The surface that the binder covers on its target, a response regulator receiver domain-containing protein from Burkholderiaceae, consists mainly of one helix and the loops beside it. Alanine, leucine and methionine side chains form a nonpolar strip along this helix, with acidic residues at either end. The binder, a 68-residue minibinder, meets this surface with its first and third helices.

Target sequence: MAQTKQILLVDDQADAIDALAMLLELDGHGVRTAYSGADALAVVETFIPDVALIDVSMPDMSGMHLVQLLRSNPALANTRLIALTGYAGDADKKKAAEAGFDAHVTKPVSMDQLTRLVAEAGGDRPAT

Starting binder sequence: SIRIAREFAPMFLGFFQAVELGAPASEIRRLFSDIEDKASKNPLDEQLLRLIAQARRAYGKAMREAAQ

The predicted pose of the binder on its target:
């Protein structure tokens, strides 16, 4: 990891997300955690991430609902929004893209996958 | 130290995800045993102590559920 990123992690499963935060912080990234959709909305009032990893299956406010709200926020127009799912159904991929996610990751998330996801947030994008 | 934390981070991630996703009890026990073994052999800062406490709580809950 050469480049520092600002990362938001949103998941009601605090244990796993805290471990993920520790890993990313050790690589020098700025990390904020939110344990609900409402917490995430409050965090982004003062923290503009380069990338957000968002669990889809949260109680109360789902990740699908949260991503629509985040996408409507122009301050987050350049934020890469990545869905974290426990299930890898092909229909769920299409619904997540329609909701506004840029990518999807099936749990469990590996170290190599995490490194690639974070690096891509600041990388080149296709011109078209 | 940072070196010790770097060794723990993937172990915590693997363990907590295994618990969340309902891995077999034998796998959860092995992953937790690896964490405890490393903890017994290394100095632990506050962040590591907090995550180890989280792992112990998650392990206890997972093992009680597996016994049912």
């Amino acid at each position: 990891m050469a480049q520092t990123k600002q990362i938001l992690l949103v998941d009601d499963q605090a244990d796993a997300i805290d471990a993920l935060a520790m890993l990313l912080e050790l690589d020098g990234h700025g990390v904020r955690t939110a344990y609900s959709g409402a917490d995430a909305l409050a965090v982004v009032e003062t923290f503009i991430p380069d990338v957000a990893l968002i669990d889809v299956s949260m109680p109360d406010m789902s990740g699908m609902h949260l991503v629509q709200l985040l996408r409507s926020n122009p301050a987050l127009a350049n934020t890469r929004l990545i869905a974290l799912t426990g299930y890898a159904g092909d229909a769920d991929k299409k619904k997540a893209a329609e909701a506004g996610f840029d990518a999807h990751v099936t749990k469990p998330v590996s170290m190599d996958q995490l490194t690639r996801l974070v690096a891509e947030a600041g990388g080149d994008r296709p011109a078209t | 130290s940072i070196r010790i934390a770097r060794e723990f981070a993937p172990m915590f991630l693997g363990f907590f995800q295994a618990v969340e996703l309902g891995a077999p009890a034998s796998e959860i026990r092995r992953l937790f045993s690896d964490i405890e073994d490393k903890a017994s052999k290394n100095p632990l800062d506050e962040q590591l102590l907090r995550l180890i406490a989280q792992a112990r709580r998650a392990y206890g809950k997972a093992m009680r559920e597996a016994a049912q």

At the outset, the binder's first helix reaches from target Leu26 to the loop carrying Lys107, Pro108 and Val109, while its third helix meets target Asp15, Asp18 and Met22. Each round makes one or two replacements in the template, the best binder so far. All structures and outcomes are computational predictions, not measurements.

## Round 1: A5F and L21R

Predicted binding after A5F and L21R deteriorates sharply. In the binder's first helix, Phe5 adds target Leu23 to the Leu26 contact that alanine makes, but Arg21 gives up leucine's packing against target Lys107 and Pro108. Binder Gln54 also loses its hydrogen bonds. A positive charge near Lys107 may be unfavorable, although the two effects cannot be separated.

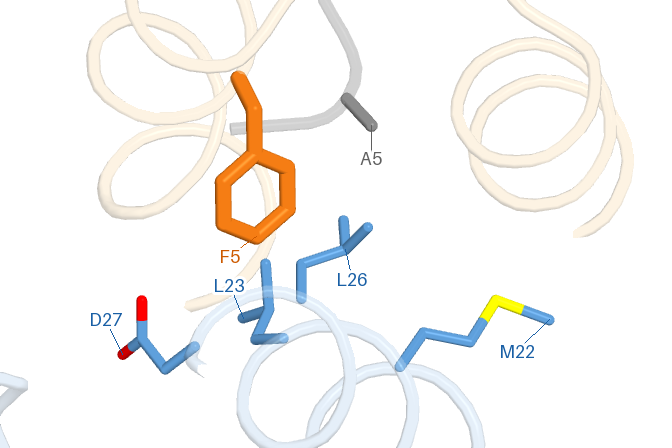
A5F beside target Met22, Leu23, Leu26 and Asp27, with the old side chain gray, the new one orange and target residues blue. Dashes in these pictures mark polar contacts in a single prediction; the text follows the consensus of the predictions, so the two can differ.

## Round 2: Y59F

The modelled grip of the Y59F variant on the target loosens. The replacement removes a hydroxyl from the binder's third helix, but neither ring touches the target consistently, so the contacts do not explain the loss.

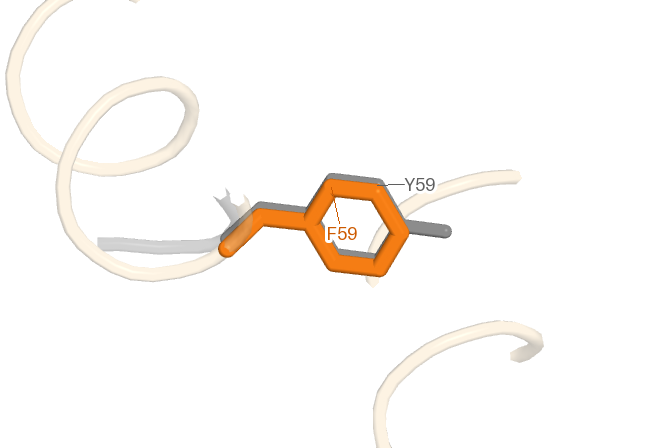
Y59F, with no target residue near enough to be drawn.

## Round 3: L13F and L48G

Together, L13F and L48G strengthen predicted binding, and both enter the template. Binder Phe13 keeps leucine's contacts with target Leu20 and Leu23 and also reaches Val109, whereas Gly48 gives up packing against target Met22. Elsewhere, binder Gln47 gains a hydrogen bond to target Glu25 and binder Leu51 meets target Ala19, while binder Arg6 loses its salt bridge to target Asp27. The larger ring plausibly fills the space between helix and loop better, but its contribution is not isolated.

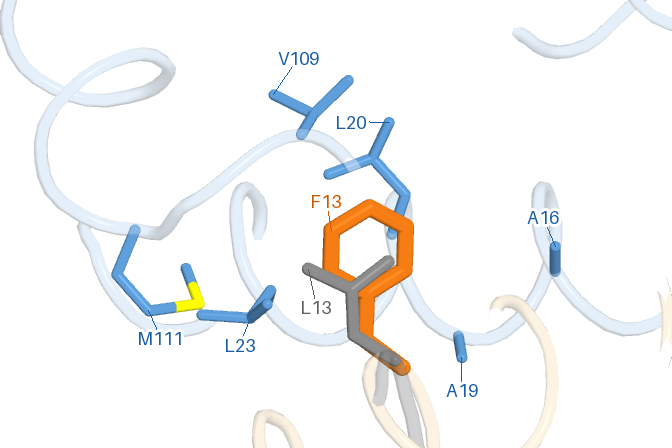
L13F among target Ala16, Ala19, Leu20, Leu23, Val109 and Met111.

## Round 4: F16N and Q47Y

After F16N and Q47Y, computed binding deteriorates greatly. In the template, Phe16 covers target Asp15, Ala16 and Ala19, while Gln47 touches target Met22 and bonds to Glu25. The variant cannot be placed reliably on the target, so its contacts are unknown. Exchanging a broad ring for a small polar amide is one possible cause.

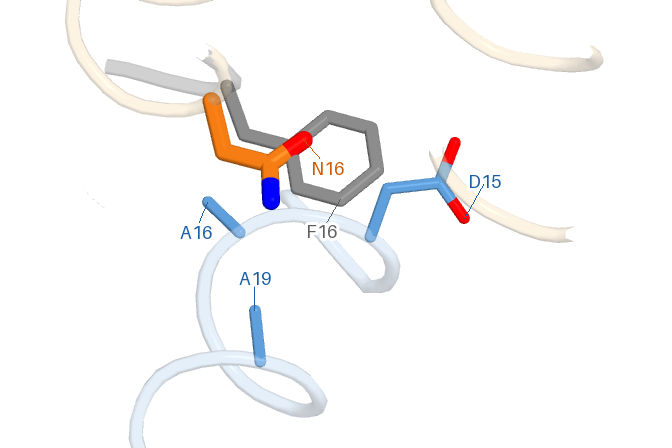
F16N with target Asp15, Ala16 and Ala19.

## Round 5: Q54L

The predicted grip of the Q54L variant loosens markedly. Gln54, in the binder's third helix, hydrogen-bonds to target Asp15 and Asp18; leucine instead rests against Asp18, Ala19 and Met22. The new packing apparently cannot compensate for depriving two carboxylates of a hydrogen-bond donor.

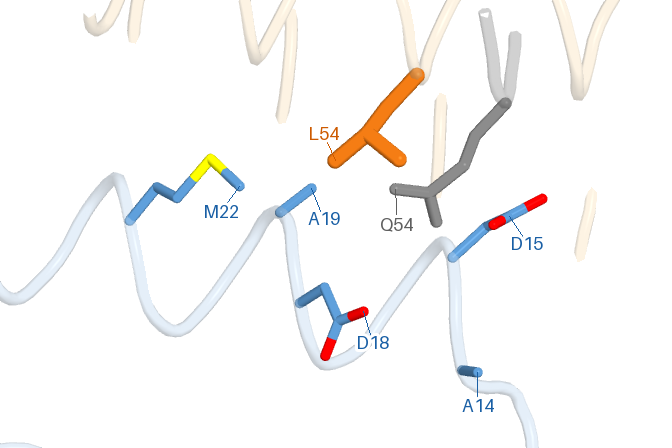
Q54L beside target Ala14, Asp15, Asp18, Ala19 and Met22.

## Round 6: F16V

F16V greatly weakens modelled binding. Where the binder's phenylalanine spans target Asp15, Ala16 and Ala19, valine reaches only Ala16. Alanines project very little from a helix, so a short, branched side chain probably cannot cover them.

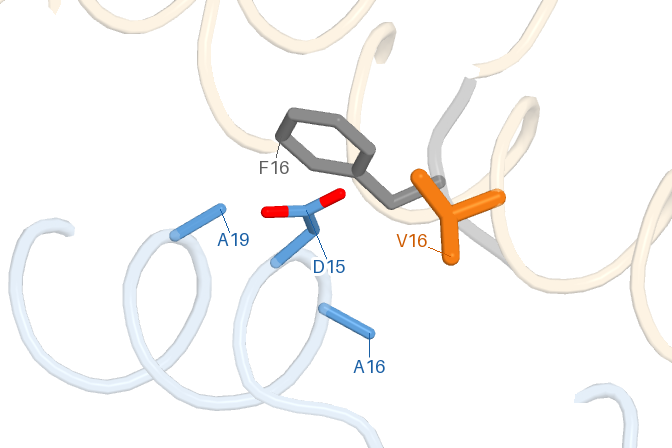
F16V facing target Asp15, Ala16 and Ala19.

## Round 7: F16Y

Binding after F16Y is predicted to deteriorate sharply. Binder Tyr16 retains target Asp15 and Ala16 but loses Ala19, and binder Gln47 parts from target Met22 and Glu25. Since tyrosine adds only a hydroxyl, the site seems to tolerate its extra length or polarity poorly.

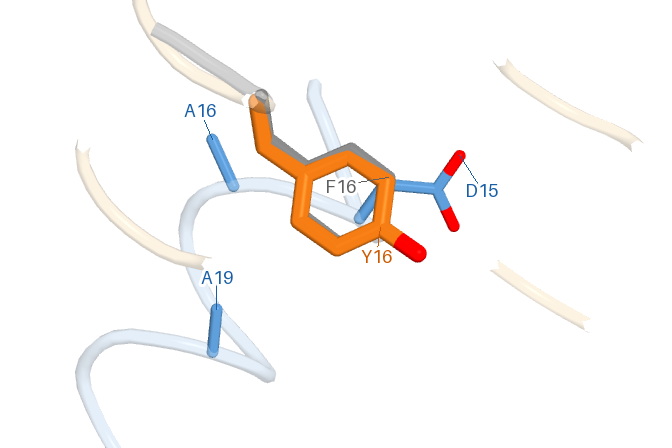
F16Y facing target Asp15, Ala16 and Ala19.

## Round 8: I2R

The computed grip of the I2R variant tightens, and Arg2 is carried forward. Near the binder's amino terminus, isoleucine makes no lasting target contact, and arginine only grazes target Leu26. A positive charge may suit the acidic neighborhood of target Glu25 and Asp27, but no salt bridge appears, and the contacts alone do not explain the gain.

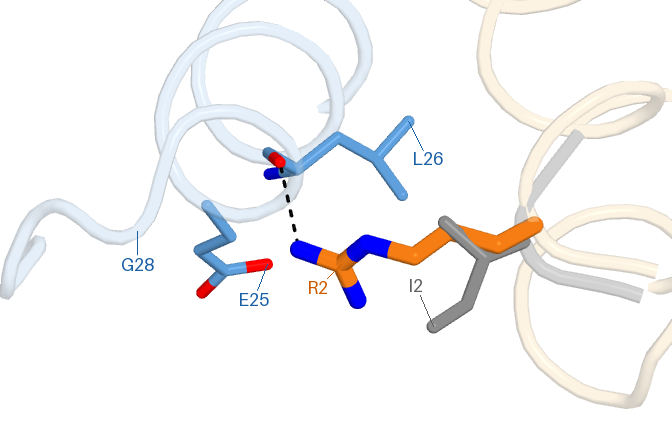
I2R near target Glu25, Leu26 and Gly28.

## Round 9: F13K and L21E

F13K with L21E severely weakens predicted binding. The template's Phe13 lies against target Leu20, Leu23 and Val109, and its Leu21 against target Lys107 and Pro108. No dependable arrangement emerges for the variant. Burying charge at sites of nonpolar packing is generally costly, and either replacement could be responsible.

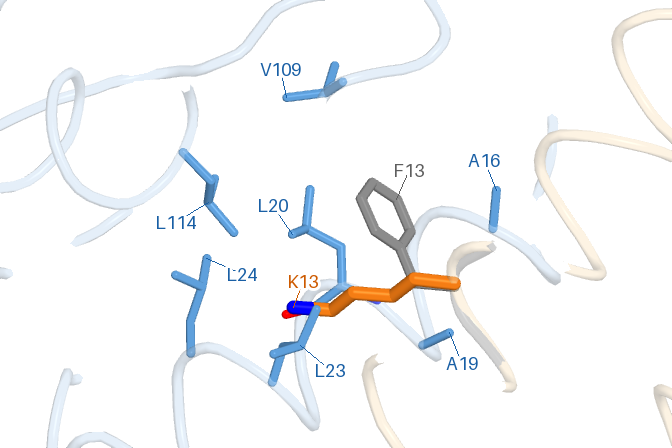
F13K, laid onto the earlier design's pose, among target residues including Leu20, Leu23 and Val109.

## Round 10: Q54M

Modelled binding after Q54M deteriorates greatly. Binder Met54 touches target Asp15, Asp18 and Ala19, but cannot reproduce glutamine's hydrogen bonds to the aspartates. Binder Arg6 also loses its hold on target Leu26. As with leucine, nonpolar bulk appears to be a poor substitute for polar bonding at this acidic patch.

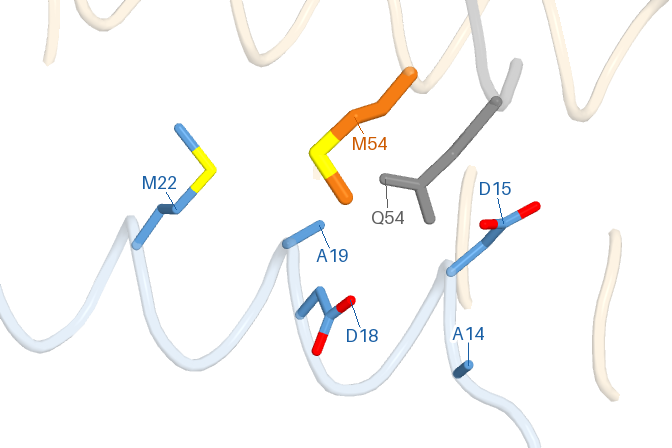
Q54M beside target Ala14, Asp15, Asp18, Ala19 and Met22.

## Round 11: A9Q and L21Y

The grip of the variant carrying A9Q and L21Y is expected to loosen drastically. In the template, Ala9 sits against target Met22 and Leu23, and Leu21 against target Lys107 and Pro108. Both replacements add bulk and might crowd the interface, but the variant's placement is too uncertain to show whether either does.

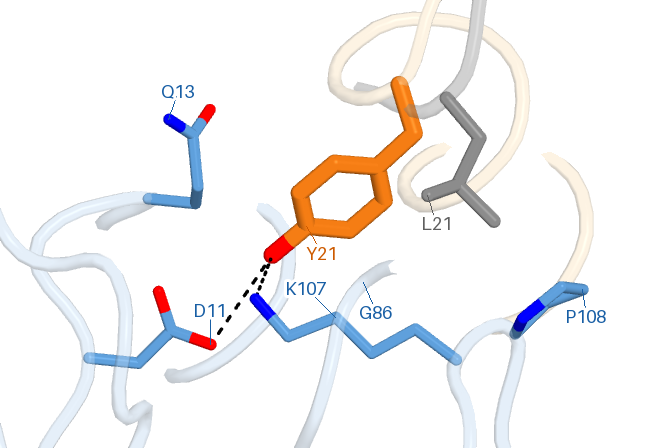
L21Y with target Asp11, Gln13, Gly86, Lys107 and Pro108.

## Round 12: F16V and Q54S

F16V and Q54S together greatly weaken computed binding. Binder Val16 again reaches only target Ala16, while Ser54 merely brushes target Asp15 and loses glutamine's hydrogen bonds. Serine is polar but probably too short. Its own cost is unclear, because F16V alone is already very damaging.

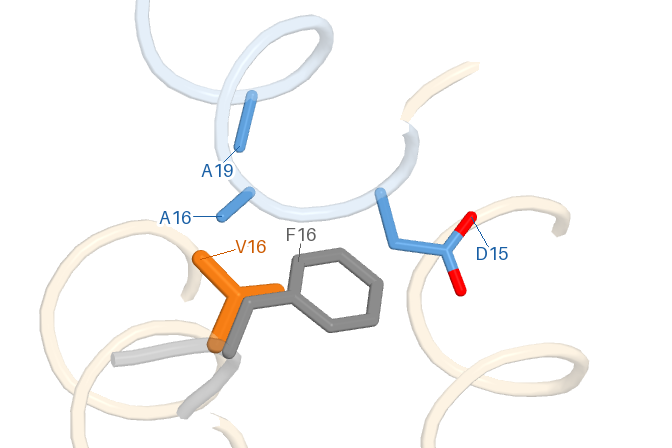
F16V beside target Asp15, Ala16 and Ala19.

## Round 13: F13M

Predicted binding after F13M deteriorates steeply. Binder Met13 keeps target Leu20 and Val109 but exchanges Leu23 for Met111, and the binder's third helix loses hydrogen bonds to target Asp18 and Glu25. Hydrophobicity alone thus seems insufficient: a rigid, flat ring may fit this site better than a flexible chain.

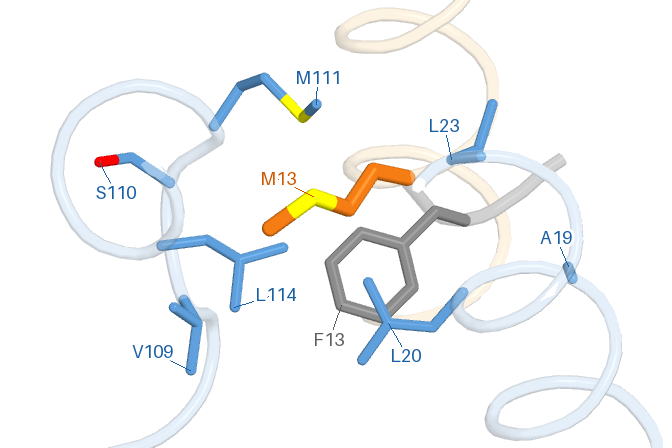
F13M among target residues including Leu20, Leu23, Val109 and Met111.

## Round 14: Q54R

The modelled grip of the Q54R variant tightens, and Arg54 joins the template. Glutamine's hydrogen bonds give way to salt bridges with target Asp15 and Asp18, plus a hydrogen bond to the backbone of Ala14. The long side chain offers both positive charge and several donors, which probably outweighs the contacts lost by binder Gln47 and Leu51.

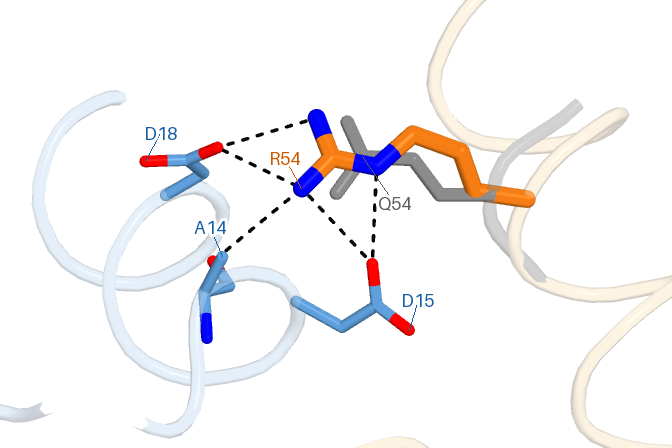
Q54R beside target Ala14, Asp15 and Asp18.

## Round 15: P10Q and A58Y

P10Q with A58Y weakens predicted binding. Binder Gln10 keeps proline's contact with target Leu23 and adds Met111, while binder Tyr58 hydrogen-bonds to target Asp15, which alanine scarcely reaches. However, binder Arg6 leaves target Leu26, and binder Phe16 loses target Ala19. The new contacts may come at the expense of better ones.

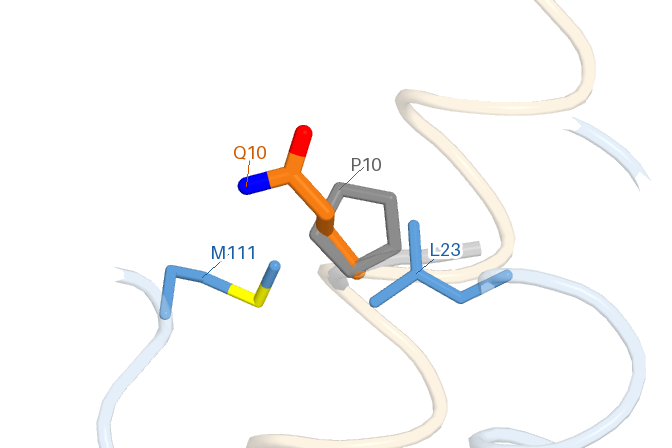
P10Q near target Leu23 and Met111.

## Round 16: R2L and F16Y

After R2L and F16Y, computed binding deteriorates. Binder Leu2 settles against target Leu26 more fully than arginine does, and Tyr16 touches the same target residues as phenylalanine. Binder Arg6 loses its backbone hydrogen bond to target Leu26, and binder Gln47 leaves target Met22. The removed charge, the added hydroxyl or both could contribute.

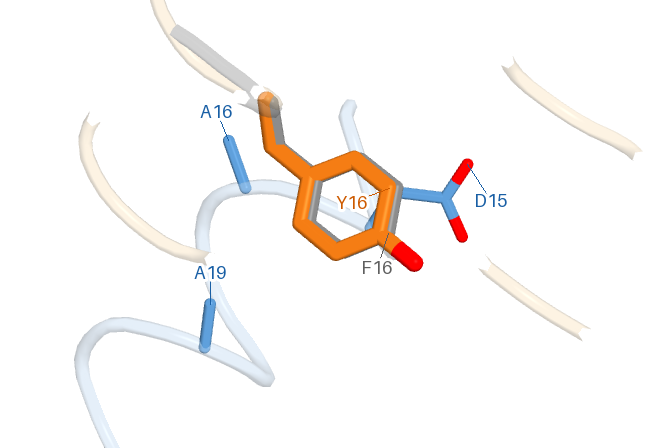
F16Y with target Asp15, Ala16 and Ala19.

## Round 17: P10L and F12Y

With P10L and F12Y, the predicted grip neither tightens nor loosens appreciably, and the template is retained. Binder Leu10 meets target Leu23 as proline does, and either ring at binder position 12 only skims target Ala19. Both positions appear to tolerate these changes, unless opposing effects cancel.

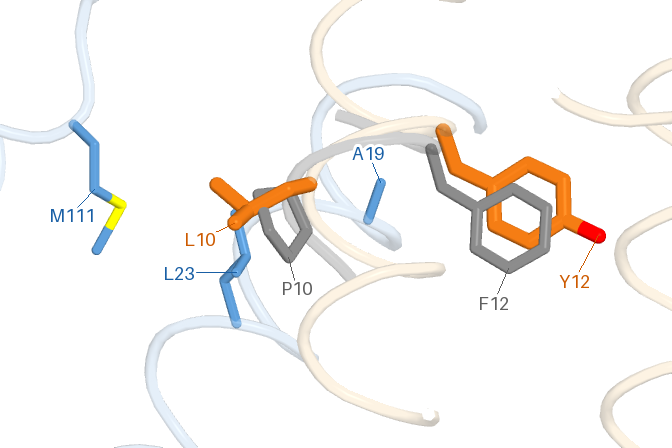
P10L and F12Y near target Ala19, Leu23 and Met111.

## Round 18: F16Y

F16Y, now alone in the template containing Arg54, weakens modelled binding. Tyrosine preserves the contacts with target Asp15, Ala16 and Ala19, yet binder Ala5 and Gln47 lose target Leu26 and Met22, respectively. Losing Ala19 therefore cannot be the whole explanation for tyrosine's penalty; the hydroxyl may subtly alter how the binder sits.

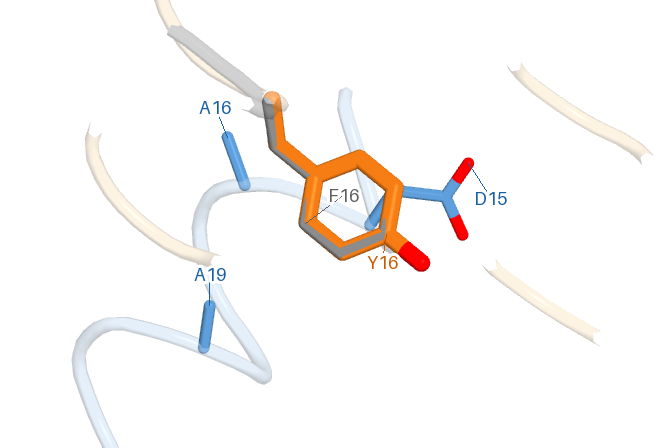
F16Y beside target Asp15, Ala16 and Ala19.

## Round 19: A5I

Binding after A5I is predicted to deteriorate. Binder Ile5 adds target Met22 to alanine's contact with Leu26, but farther along the helix, binder Phe16 loses target Ala19. Extra bulk may prop the helices apart, an interpretation also consistent with the variant containing A5F.

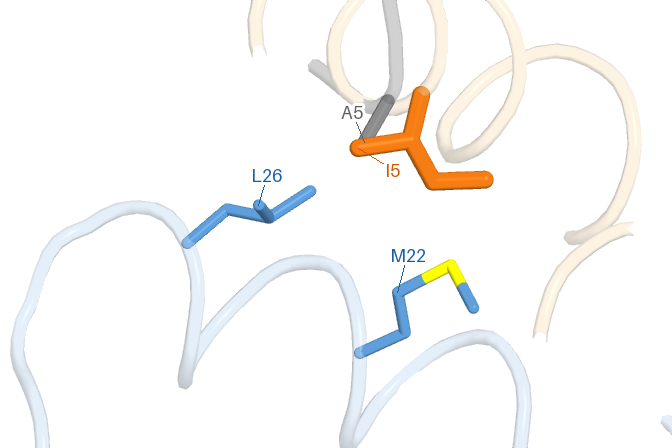
A5I beside target Met22 and Leu26.

## The resulting interface

The best design carries I2R, L13F, L48G and Q54R. Its predicted binding is far better than that of the starting binder, and its interface is modelled with confidence.

Final binder sequence: SRRIAREFAPMFFGFFQAVELGAPASEIRRLFSDIEDKASKNPLDEQGLRLIARARRAYGKAMREAAQ

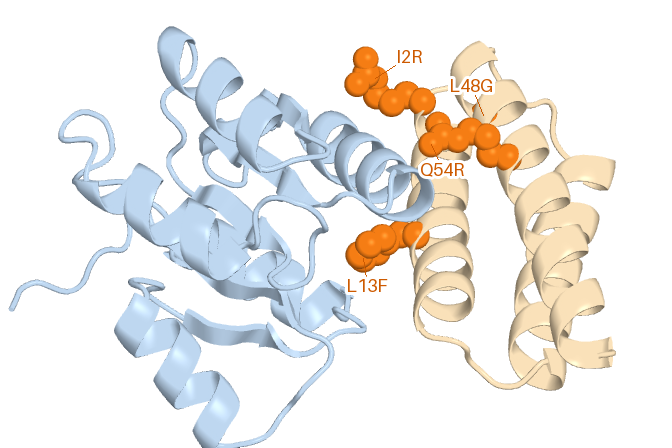
The final complex, with the target pale blue, the binder pale orange and the side chains that differ from the start as orange spheres.

The predictions favor a binder with two phenylalanines at the center of its first helix: Phe13 among target Leu20, Leu23 and Val109, and Phe16 across target Asp15, Ala16 and Ala19. Even conservative alternatives, methionine at position 13 or tyrosine at 16, are disfavored, as is the shorter valine at 16. At binder position 54, they favor a long, positively charged donor facing target Asp15 and Asp18, with arginine ahead of glutamine and nonpolar side chains far behind.

Around this core, the predictions favor a small Ala5 in the binder, along with Arg2 and Tyr59, whose benefits the contacts do not explain. Keeping binder Ala9 small and Leu21 aliphatic also seems prudent, although that evidence comes only from paired replacements. Binder Arg6 and Gln17 bond to the target backbone and binder Glu20 pairs with target Lys107, but their importance is untested. Added bulk that gains a peripheral contact while disturbing the central packing is best avoided.